Changing a nanobody against a Fusobacterium PTS subunit IIB

The target is the PTS system mannose/fructose/N-acetylgalactosamine-transporter subunit IIB from Fusobacterium.

Target sequence: MIKFCRIDDKLLHGQIVMAWTRFVGAEHIVVVNDEAAQDQFKKMTLGLAKPAGVGLSVFTVEEAIKKLGAGTKKVIMVVTGNTNDALRLAERISEIKEINYGGIRQKENAQKYGDAVFLDEKDIENSKKILEKGVEINIQQLPTHPIVYLKNLL

Starting nanobody, numbered sequentially along the chain: QVQLQESGGGLVQPGGSLRLSCSASGSTSSIAGLGWYRQALGKQRELVANIDITDLTYYIDSVKGRFTISRDNAKNMVYLQMNSLKPEDTAVYFCNALAYNRRRPGRGLFYWGQGTQVTVSS

Folding the sequences together gives this model.
């Protein structure tokens, strides 16, 4: 069961991923990133960054669609690195009902939507497409933070 | 299920200090985090600071370096040390608890105290 789906452009970000993993009760983290899935050094680095006692898989977007589309009883936390990949997942995995925008760093021509969430024009286009699929988008860096819904800021 | 009681509010001059305390009771084993929010007159309630069970802290930019959140697990207490207070810190301060929601992992249950007034005026 996919209980949490998050964008973090650092993928596995230190104590933030620890906090979410514990809060969700995640048994397994699925990192979805085409570059990382094809890079053995990045896979090793992600393996060292994962919370202890939690499984890790690193998939391409297409691998994730196949593996997660079949369903599972394990509590799964999905992490991807950008709005384009989040849209690709939301289009193909019906179990994803909500996506947490946790970390999308400042970049050229981006506007601030949260303390750690900066969206450029392409991010906004992708986000609108995600919303059109009936998938909610929330902005919340840590579980203890208030939830802000992106639809209310557009 | 979780009851919160604040104390330590009051009137203070600019540049002064206050220490807020919050006592948690009830189902305290379900608490995943504790924090402080504030609500100034005519404004929405805003997060000030929070701390989780691993002591990971967060502060809004306007209070960084001036406010310190801490907790005492043995006493089920959370504290907010407020230094270098400014008139814009004037608000009702609410203690907040985030509890696990077994029905909806990834979403929490929020509990609130009644609030304590902090007034910073010359």
């Amino acid at each position: 069961m996919i209980k949490f789906c998050r964008i973090d452009d650092k993928l596995l970000h230190g104590q933030i991923v620890m906090a979410w993993t514990r809060f969700v009760g995640a048994e397994h983290i699925v990192v979805v990133n085409d570059e990382a899935a094809q890079d053995q050094f990045k896979k090793m680095t992600l393996g060292l960054a994962k919370p202890a006692g939690v499984g890790l898989s690193v998939f391409t977007v297409e691998e994730a669609i196949k593996k997660l589309g079949a369903g599972t009883k394990k509590v799964i936390m999905v992490v991807t690195g950008n709005t384009n990949d989040a849209l690709r997942l939301a289009e193909r995995i019906s179990e994803i009902k909500e996506i947490n925008y946790g970390g999308i760093r400042q970049k050229e021509n981006a506007q601030k939507y949260g303390d750690a969430v900066f969206l450029d024009e392409k991010d906004i286009e992708n986000s609108k497409k995600i919303l059109e699929k009936g998938v909610e988008i929330n902005i919340q860096q840590l579980p203890t933070h208030p939830i802000v819904y992106l639809k209310n800021l557009l | 299920q979780v009851q919160l009681q604040e104390s330590g509010g009051g009137l203070v001059q600019p540049g002064g200090s206050l220490r807020l305390s919050c006592s948690a009771s009830g189902s305290t084993s379900s608490i995943a985090g504790l924090g402080w929010y504030r609500q100034a007159l005519g404004k929405q309630r805003e997060l000030v600071a929070n701390i989780d069970i691993t002591d990971l802290t967060y502060y809004i930019d306007s209070v960084k370096g001036r406010f310190t959140i801490s907790r005492d697990n043995a006493k089920n207490m959370v504290y907010l040390q407020m230094n270098s207070l400014k008139p814009e810190d004037t608000a009702v301060y609410f203690c907040n608890a985030l509890a696990y929601n077994r029905r909806r992992p990834g979403r929490g249950l929020f509990y609130w105290g009644q609030g304590t007034q902090v007034t910073v005026s010359s």

None of these binders has been made or tested, and all structures and binding effects are computed.

Mutant 1 is N50G + T54N, both in the binder's CDR2. The starting design has no reliable modelled placement on the target, so its residues have no assignable contacts. Does this pair raise, lower or preserve binding?

Prediction: It lowers it. The mutant also lacks a reliable placement, so contacts cannot explain the decline. The starting design stays.

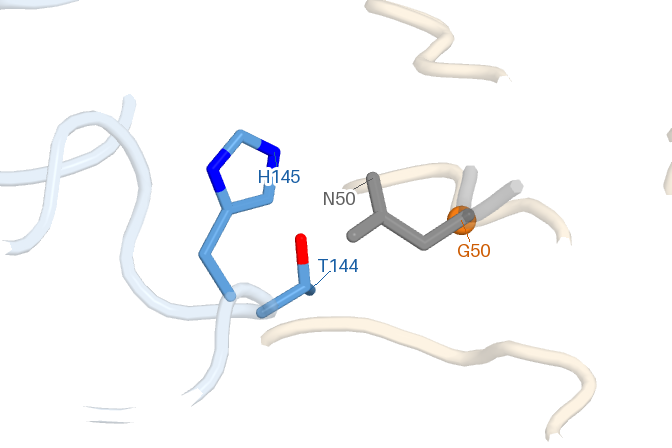
N50G near target Thr144 and His145, with the old side chain gray, the new one orange and target residues blue. Only one of the repeated predictions is pictured each time, with dashes for its possible hydrogen bonds; the text goes by what most predictions agree on, which may be fewer bonds.

Mutant 2 is Y58L + G106I, replacing a CDR2 aromatic and a flexible CDR3 glycine, neither with known contacts. What happens to complex formation?

Prediction: It is disfavoured. Two aliphatic side chains leave the binding position unresolved, and both changes are dropped.

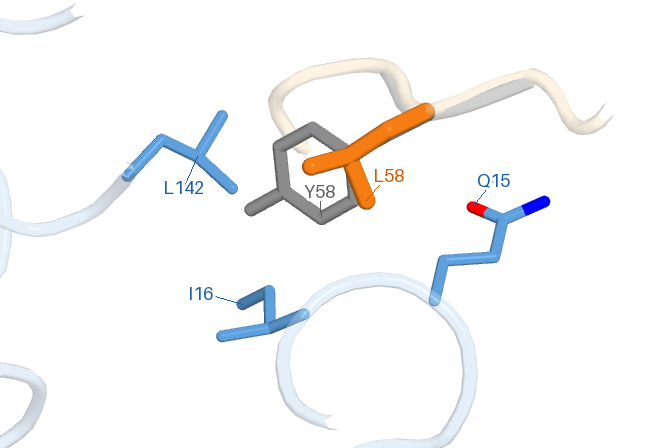
Y58L near target Gln15, Ile16 and Leu142, with the old binder laid onto the new pose.

Mutant 3 is Y58R + Y100S, trading tyrosines of unknown role in CDR2 and CDR3 for a cation and a small polar residue. Could this cost the binder some grip?

Prediction: Yes, the grip loosens. No dependable interface emerges to show why.

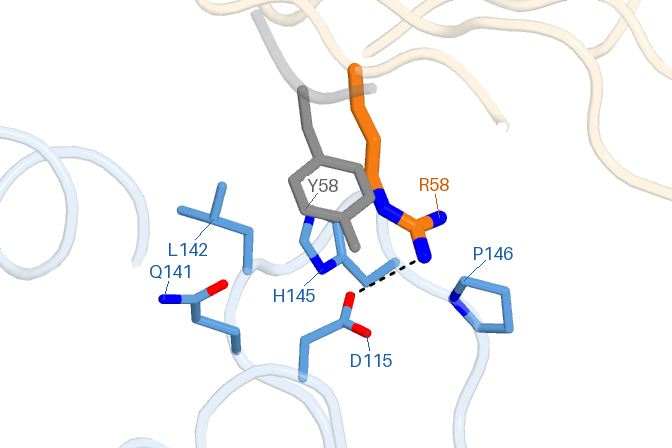
Y58R near target Asp115, Leu142 and His145.

Mutant 4 is Y100L + G106D, removing a ring and adding a negative charge in CDR3, where contacts are still undefined. Is it a worse binder than the starting design?

Prediction: Yes, it binds worse. Its placement is uncertain too, leaving the cause open.

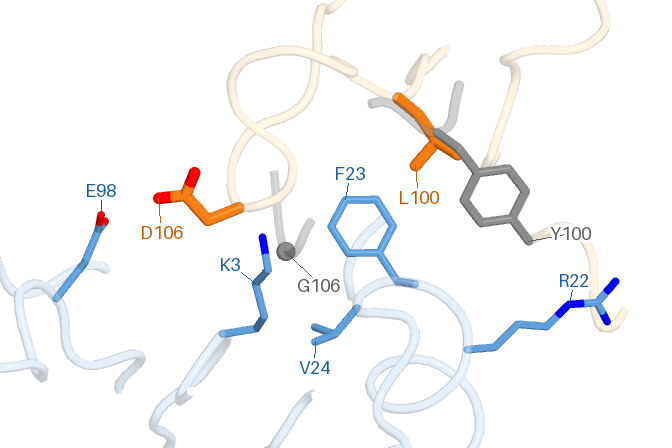
Y100L + G106D near target Lys3, Phe23 and Val24.

Mutant 5 is Y58L + L98G, shrinking one residue each in CDR2 and CDR3, again without established partners. Should we expect a boost in binding?

Prediction: No, expect a decline. There is no trustworthy structure to interpret, and the starting design remains the best design so far.

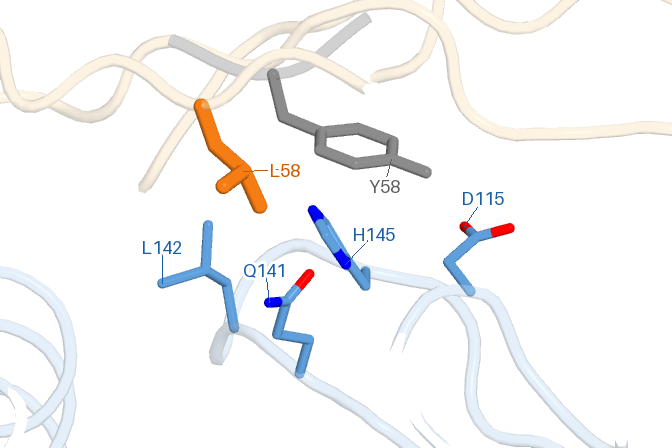
Y58L near target Asp115, Leu142 and His145.

Mutant 6 is A32F + L98I, adding a ring in CDR1 and moving a side-chain branch in CDR3. Neither old residue has defined contacts. Is binding raised, lowered or preserved?

Prediction: It is raised greatly, and a well-defined complex appears. Binder Phe32 lies against target Ala19, Arg22 and Phe23 on a helix and Pro143 and Thr144 on a loop, while binder Ile98 meets Thr144. The broad, nonpolar ring plausibly anchors the binder by bridging helix and loop, although the changes are not tested separately. Both are carried forward.

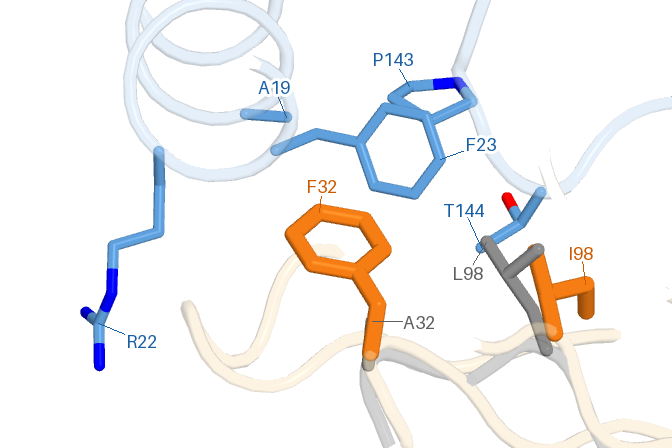
A32F + L98I with target Ala19, Arg22, Phe23, Pro143 and Thr144.

Mutant 7 is F32V + T54I. Binder Phe32 spans that helix and loop, and Thr54 in CDR2 rests on target Arg22. How does complex formation respond?

Prediction: It is strongly disfavoured, and the defined placement is lost. Valine is nonpolar but probably too short to fill the ring's place; Ile54 may also contribute. Mutant 6 stays.

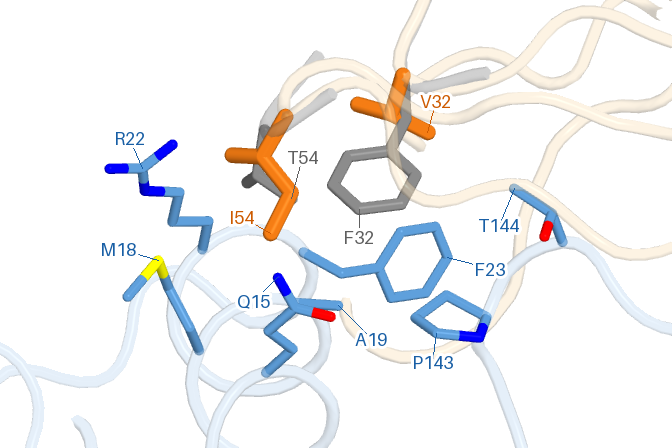
F32V + T54I near target Ala19, Arg22, Phe23 and Pro143.

Mutant 8 is N50R + G106A. Binder Asn50 packs against target Thr144 and hydrogen-bonds to it, including its backbone. Binder Gly106 grazes target Phe4, Trp20, Phe23, Val24 and Gln140. Could the grip suffer?

Prediction: Yes, it loosens greatly. Arg50 touches target Thr144 and His145 without those hydrogen bonds, and Ala106 leans on target Phe4. Binder Pro105 gains contact with target Val24, while binder Arg107 leaves target Tyr149. The lost hydrogen bonds are a likely cost, and the added methyl may displace CDR3. Neither change is kept.

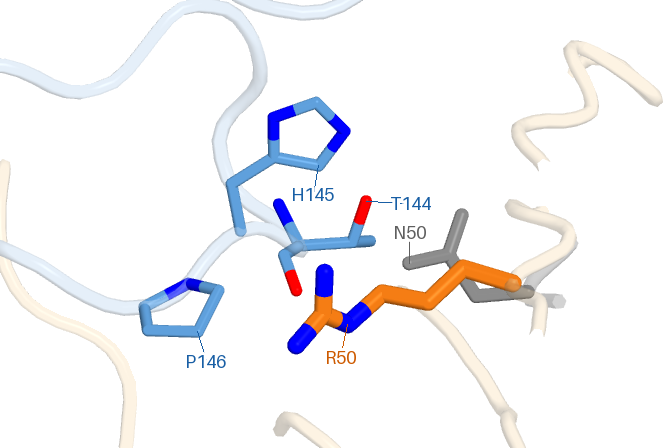
N50R with target Thr144, His145 and Pro146.

Mutant 9 is F32T + G106D, replacing the binder's bridging ring and the glycine that skims a largely nonpolar target patch. Is it worse than the best design so far?

Prediction: Yes, it binds far worse and has no reliable placement. Threonine probably cannot cover the ring's site, and aspartate would be poorly suited to that patch. Either could be responsible, and both are discarded.

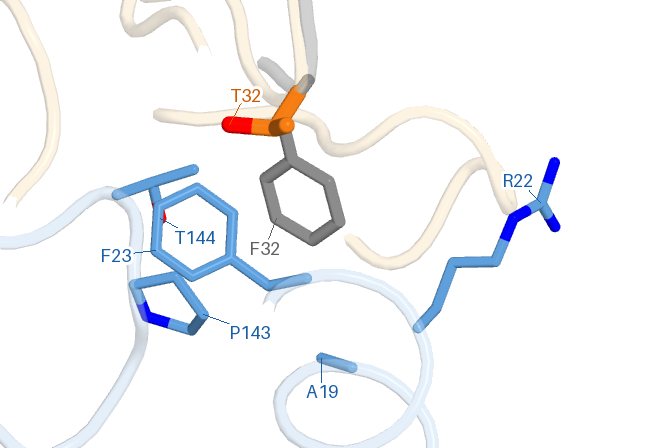
F32T near target Ala19, Arg22, Phe23, Pro143 and Thr144, with the mutant laid onto the earlier design's pose.

Mutant 10 is D55G + Y100F. Binder Asp55 in CDR2 has no lasting target contact, and Tyr100 lies against target Phe23. Should we expect stronger binding?

Prediction: Yes, a boost is likely. Phe100 keeps the contact with target Phe23, Gly55 has no steady partner, and binder Arg107 loses its packing against target Tyr149. The contacts do not explain the gain. Shedding a hydroxyl may suit the nonpolar neighbour, or glycine may ease the CDR2 turn. This becomes the best design so far.

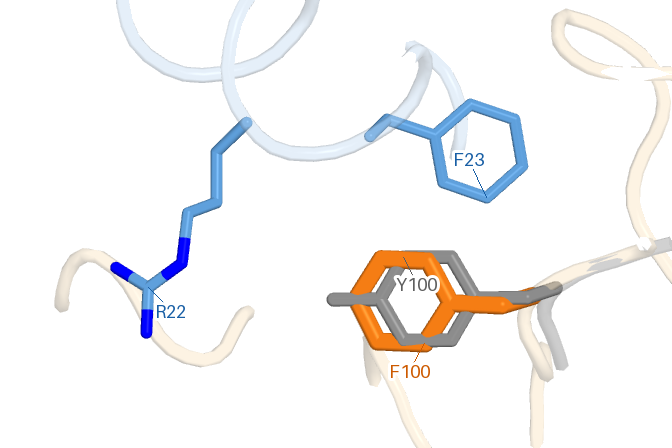
Y100F with target Arg22 and Phe23.

Mutant 11 is D52N + I98L. Binder Asp52 in CDR2 only brushes target Ala19 and Thr144, while Ile98 now sits against target Phe23 and Thr144. Does the pair raise, lower or preserve binding?

Prediction: It lowers it. Asn52 brushes the same residues, and Leu98 keeps both partners and adds target Pro143, so the contacts offer no clear cause. The complex stays defined with the original leucine restored, suggesting that Phe32 matters more for placement in mutant 6. Mutant 10 stays.

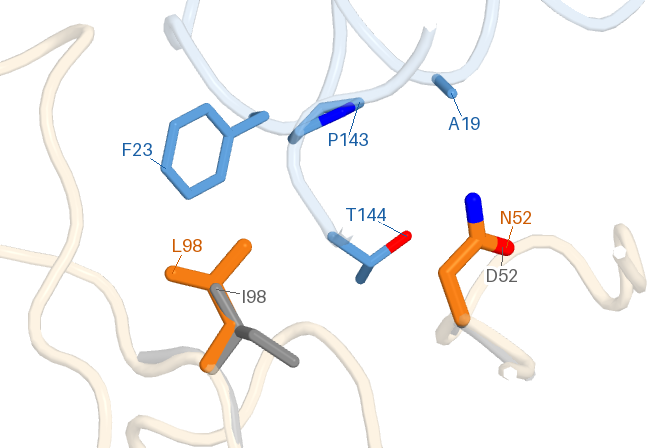
D52N + I98L with target Ala19, Phe23, Pro143 and Thr144.

Mutant 12 is F100L + G108N, both in CDR3. Binder Phe100 rests on target Phe23, which binder Gly108 touches lightly. What is the effect on complex formation?

Prediction: It is strongly disfavoured. Both new residues contact Phe23, and Asn108 hydrogen-bonds to its backbone. Elsewhere, binder Thr54 gains a backbone hydrogen bond to target Gln15 and contact with Ala19, and binder Tyr58 reaches target Pro146. However, binder Phe32, Leu47 and Tyr58 part from target Arg22, His145 and Asp115, respectively. Losing the aromatic pairing or crowding the glycine's position may shift the whole binder. Both changes are dropped.

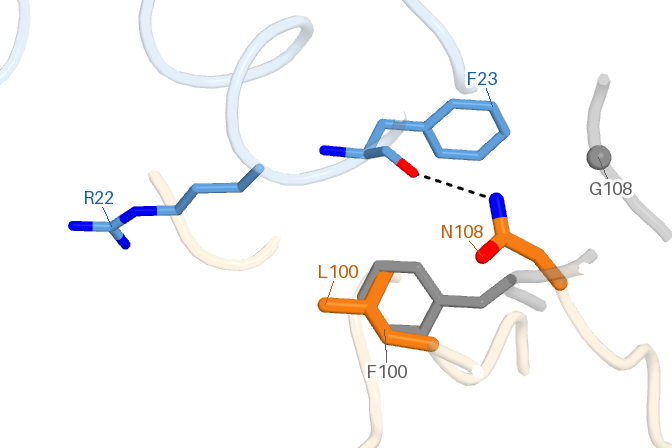
F100L + G108N with target Arg22 and Phe23.

Mutant 13 is F32H + D52R. Binder Phe32 bridges the target's helix and loop, and Asp52 sits at the edge of target Ala19 and Thr144. Could this weaken the grip?

Prediction: Yes, severely, and the placement becomes unreliable. Histidine's smaller, more polar ring may be a poor substitute at this mostly nonpolar site, and a long arginine could crowd it. Mutant 10 stays.

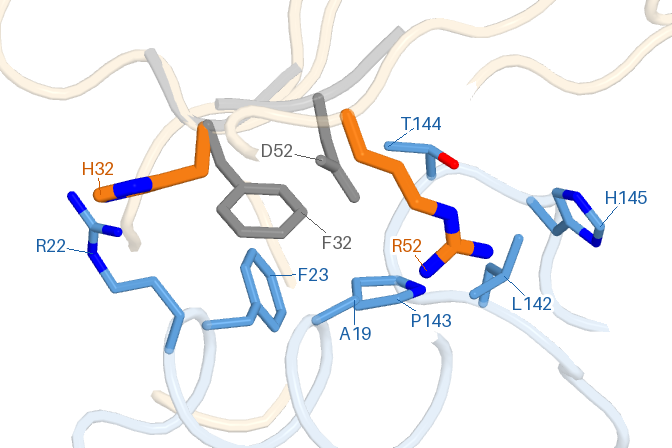
F32H + D52R near target Ala19, Arg22, Phe23 and Thr144, with the mutant laid onto the earlier design's pose.

Mutant 14 is L56Q + P105Y. Binder Leu56 in CDR2 contacts target Gln15 and Leu142, and Pro105 in CDR3 contacts target Lys3 and Val24. Is the result a worse binder than the best design so far?

Prediction: Yes, it binds worse. Gln56 keeps both partners and hydrogen-bonds to the Gln15 backbone, but Tyr105 only grazes Lys3. Binder Asn101 gains packing and a backbone-to-backbone hydrogen bond with target Phe23, while binder Leu47 and Tyr58 lose target His145 and Asp115, respectively. The new bonds apparently fail to repay the lost contacts and proline's rigidity. Neither change is kept.

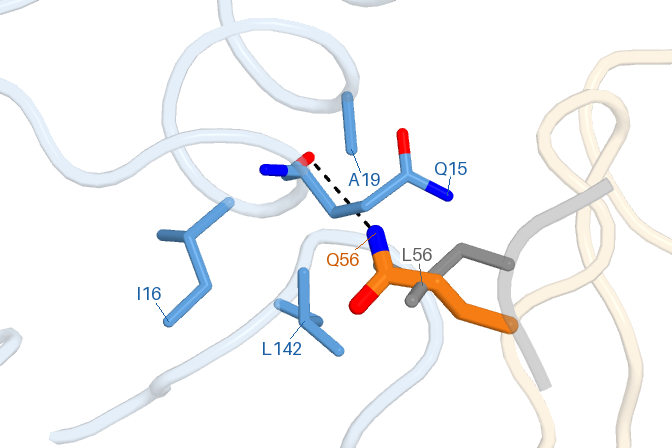
L56Q with target Gln15, Ile16, Ala19 and Leu142.

Mutant 15 is L56E + Y58L. Binder Leu56 lies against target Gln15 and Leu142, while Tyr58 hydrogen-bonds to target Asp115 and packs against His145. Is a boost to be expected?

Prediction: No, expect a steep decline, with no dependable placement. A charge beside target Leu142 is probably costly, and Leu58 offers no hydrogen-bonding side chain. Their shares cannot be separated, and mutant 10 stays.

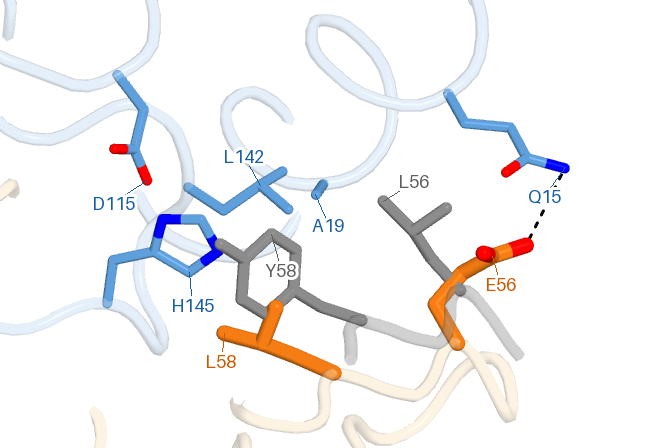
L56E + Y58L near target Gln15, Asp115, Leu142 and His145.

Mutant 16 is Y58S + F110N. Binder Tyr58 engages target Asp115 and His145, and Phe110 in CDR3 lightly touches target Pro143 and His145. Is binding raised, lowered or preserved?

Prediction: It is raised. Ser58 gives up Asp115 and hydrogen-bonds to His145, while Asn110 has no persistent target contact. A compact hydroxyl may suit the histidine, and removing bulk at either position may let the target loop settle. Both changes are kept.

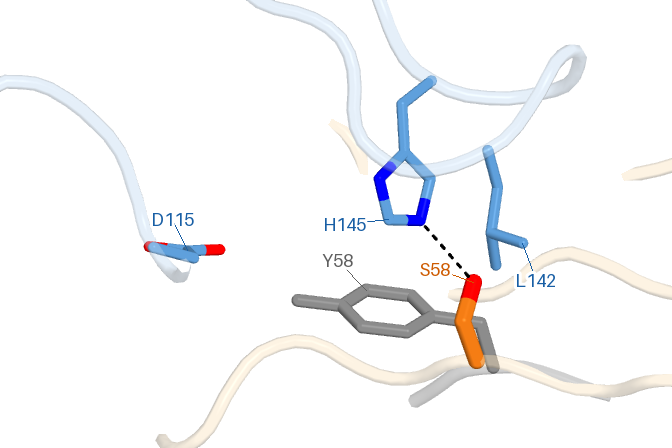
Y58S with target Asp115, Leu142 and His145.

Mutant 16 is the best design overall. It carries A32F + D55G + Y58S + L98I + Y100F + F110N and is predicted to bind far better than the start, through a confidently modelled interface.

Final sequence: QVQLQESGGGLVQPGGSLRLSCSASGSTSSIFGLGWYRQALGKQRELVANIDITGLTSYIDSVKGRFTISRDNAKNMVYLQMNSLKPEDTAVYFCNAIAFNRRRPGRGLNYWGQGTQVTVSS

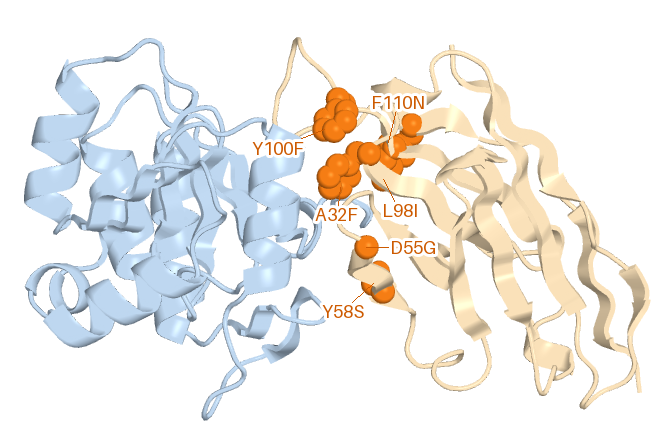
The whole final complex, with the target pale blue, the binder pale orange and side chains that differ from the start as orange spheres.

The predictions favour a binder that grips both the target helix around Ala19 to Phe23 and the loop from Leu142 to His145. At the centre they favour a large nonpolar ring, binder Phe32, spanning the two, with Ile98 and Phe100 covering target Phe23. Along the target loop they favour compact polar residues, binder Asn50 bonding to Thr144 and Ser58 to His145, supported by nonpolar Leu56 on Leu142 and framework Leu47 on His145. Binder Ile53 and Thr54 cover target Arg22, with Thr54 also touching Met18. In CDR3, Pro105 rests on target Lys3 and Val24, and Arg107 forms a salt bridge with target Glu98, packs against Ile147 and hydrogen-bonds to Tyr149.

Because changes come in pairs, the cautions about single positions are inferences. The predictions argue against smaller or more polar residues at binder position 32, arginine at 50 or 52, a negative charge at 56, and replacing Phe100, Pro105 or the glycines at 106 and 108. They do not favour extra hydrogen bonds when these come at the expense of existing packing.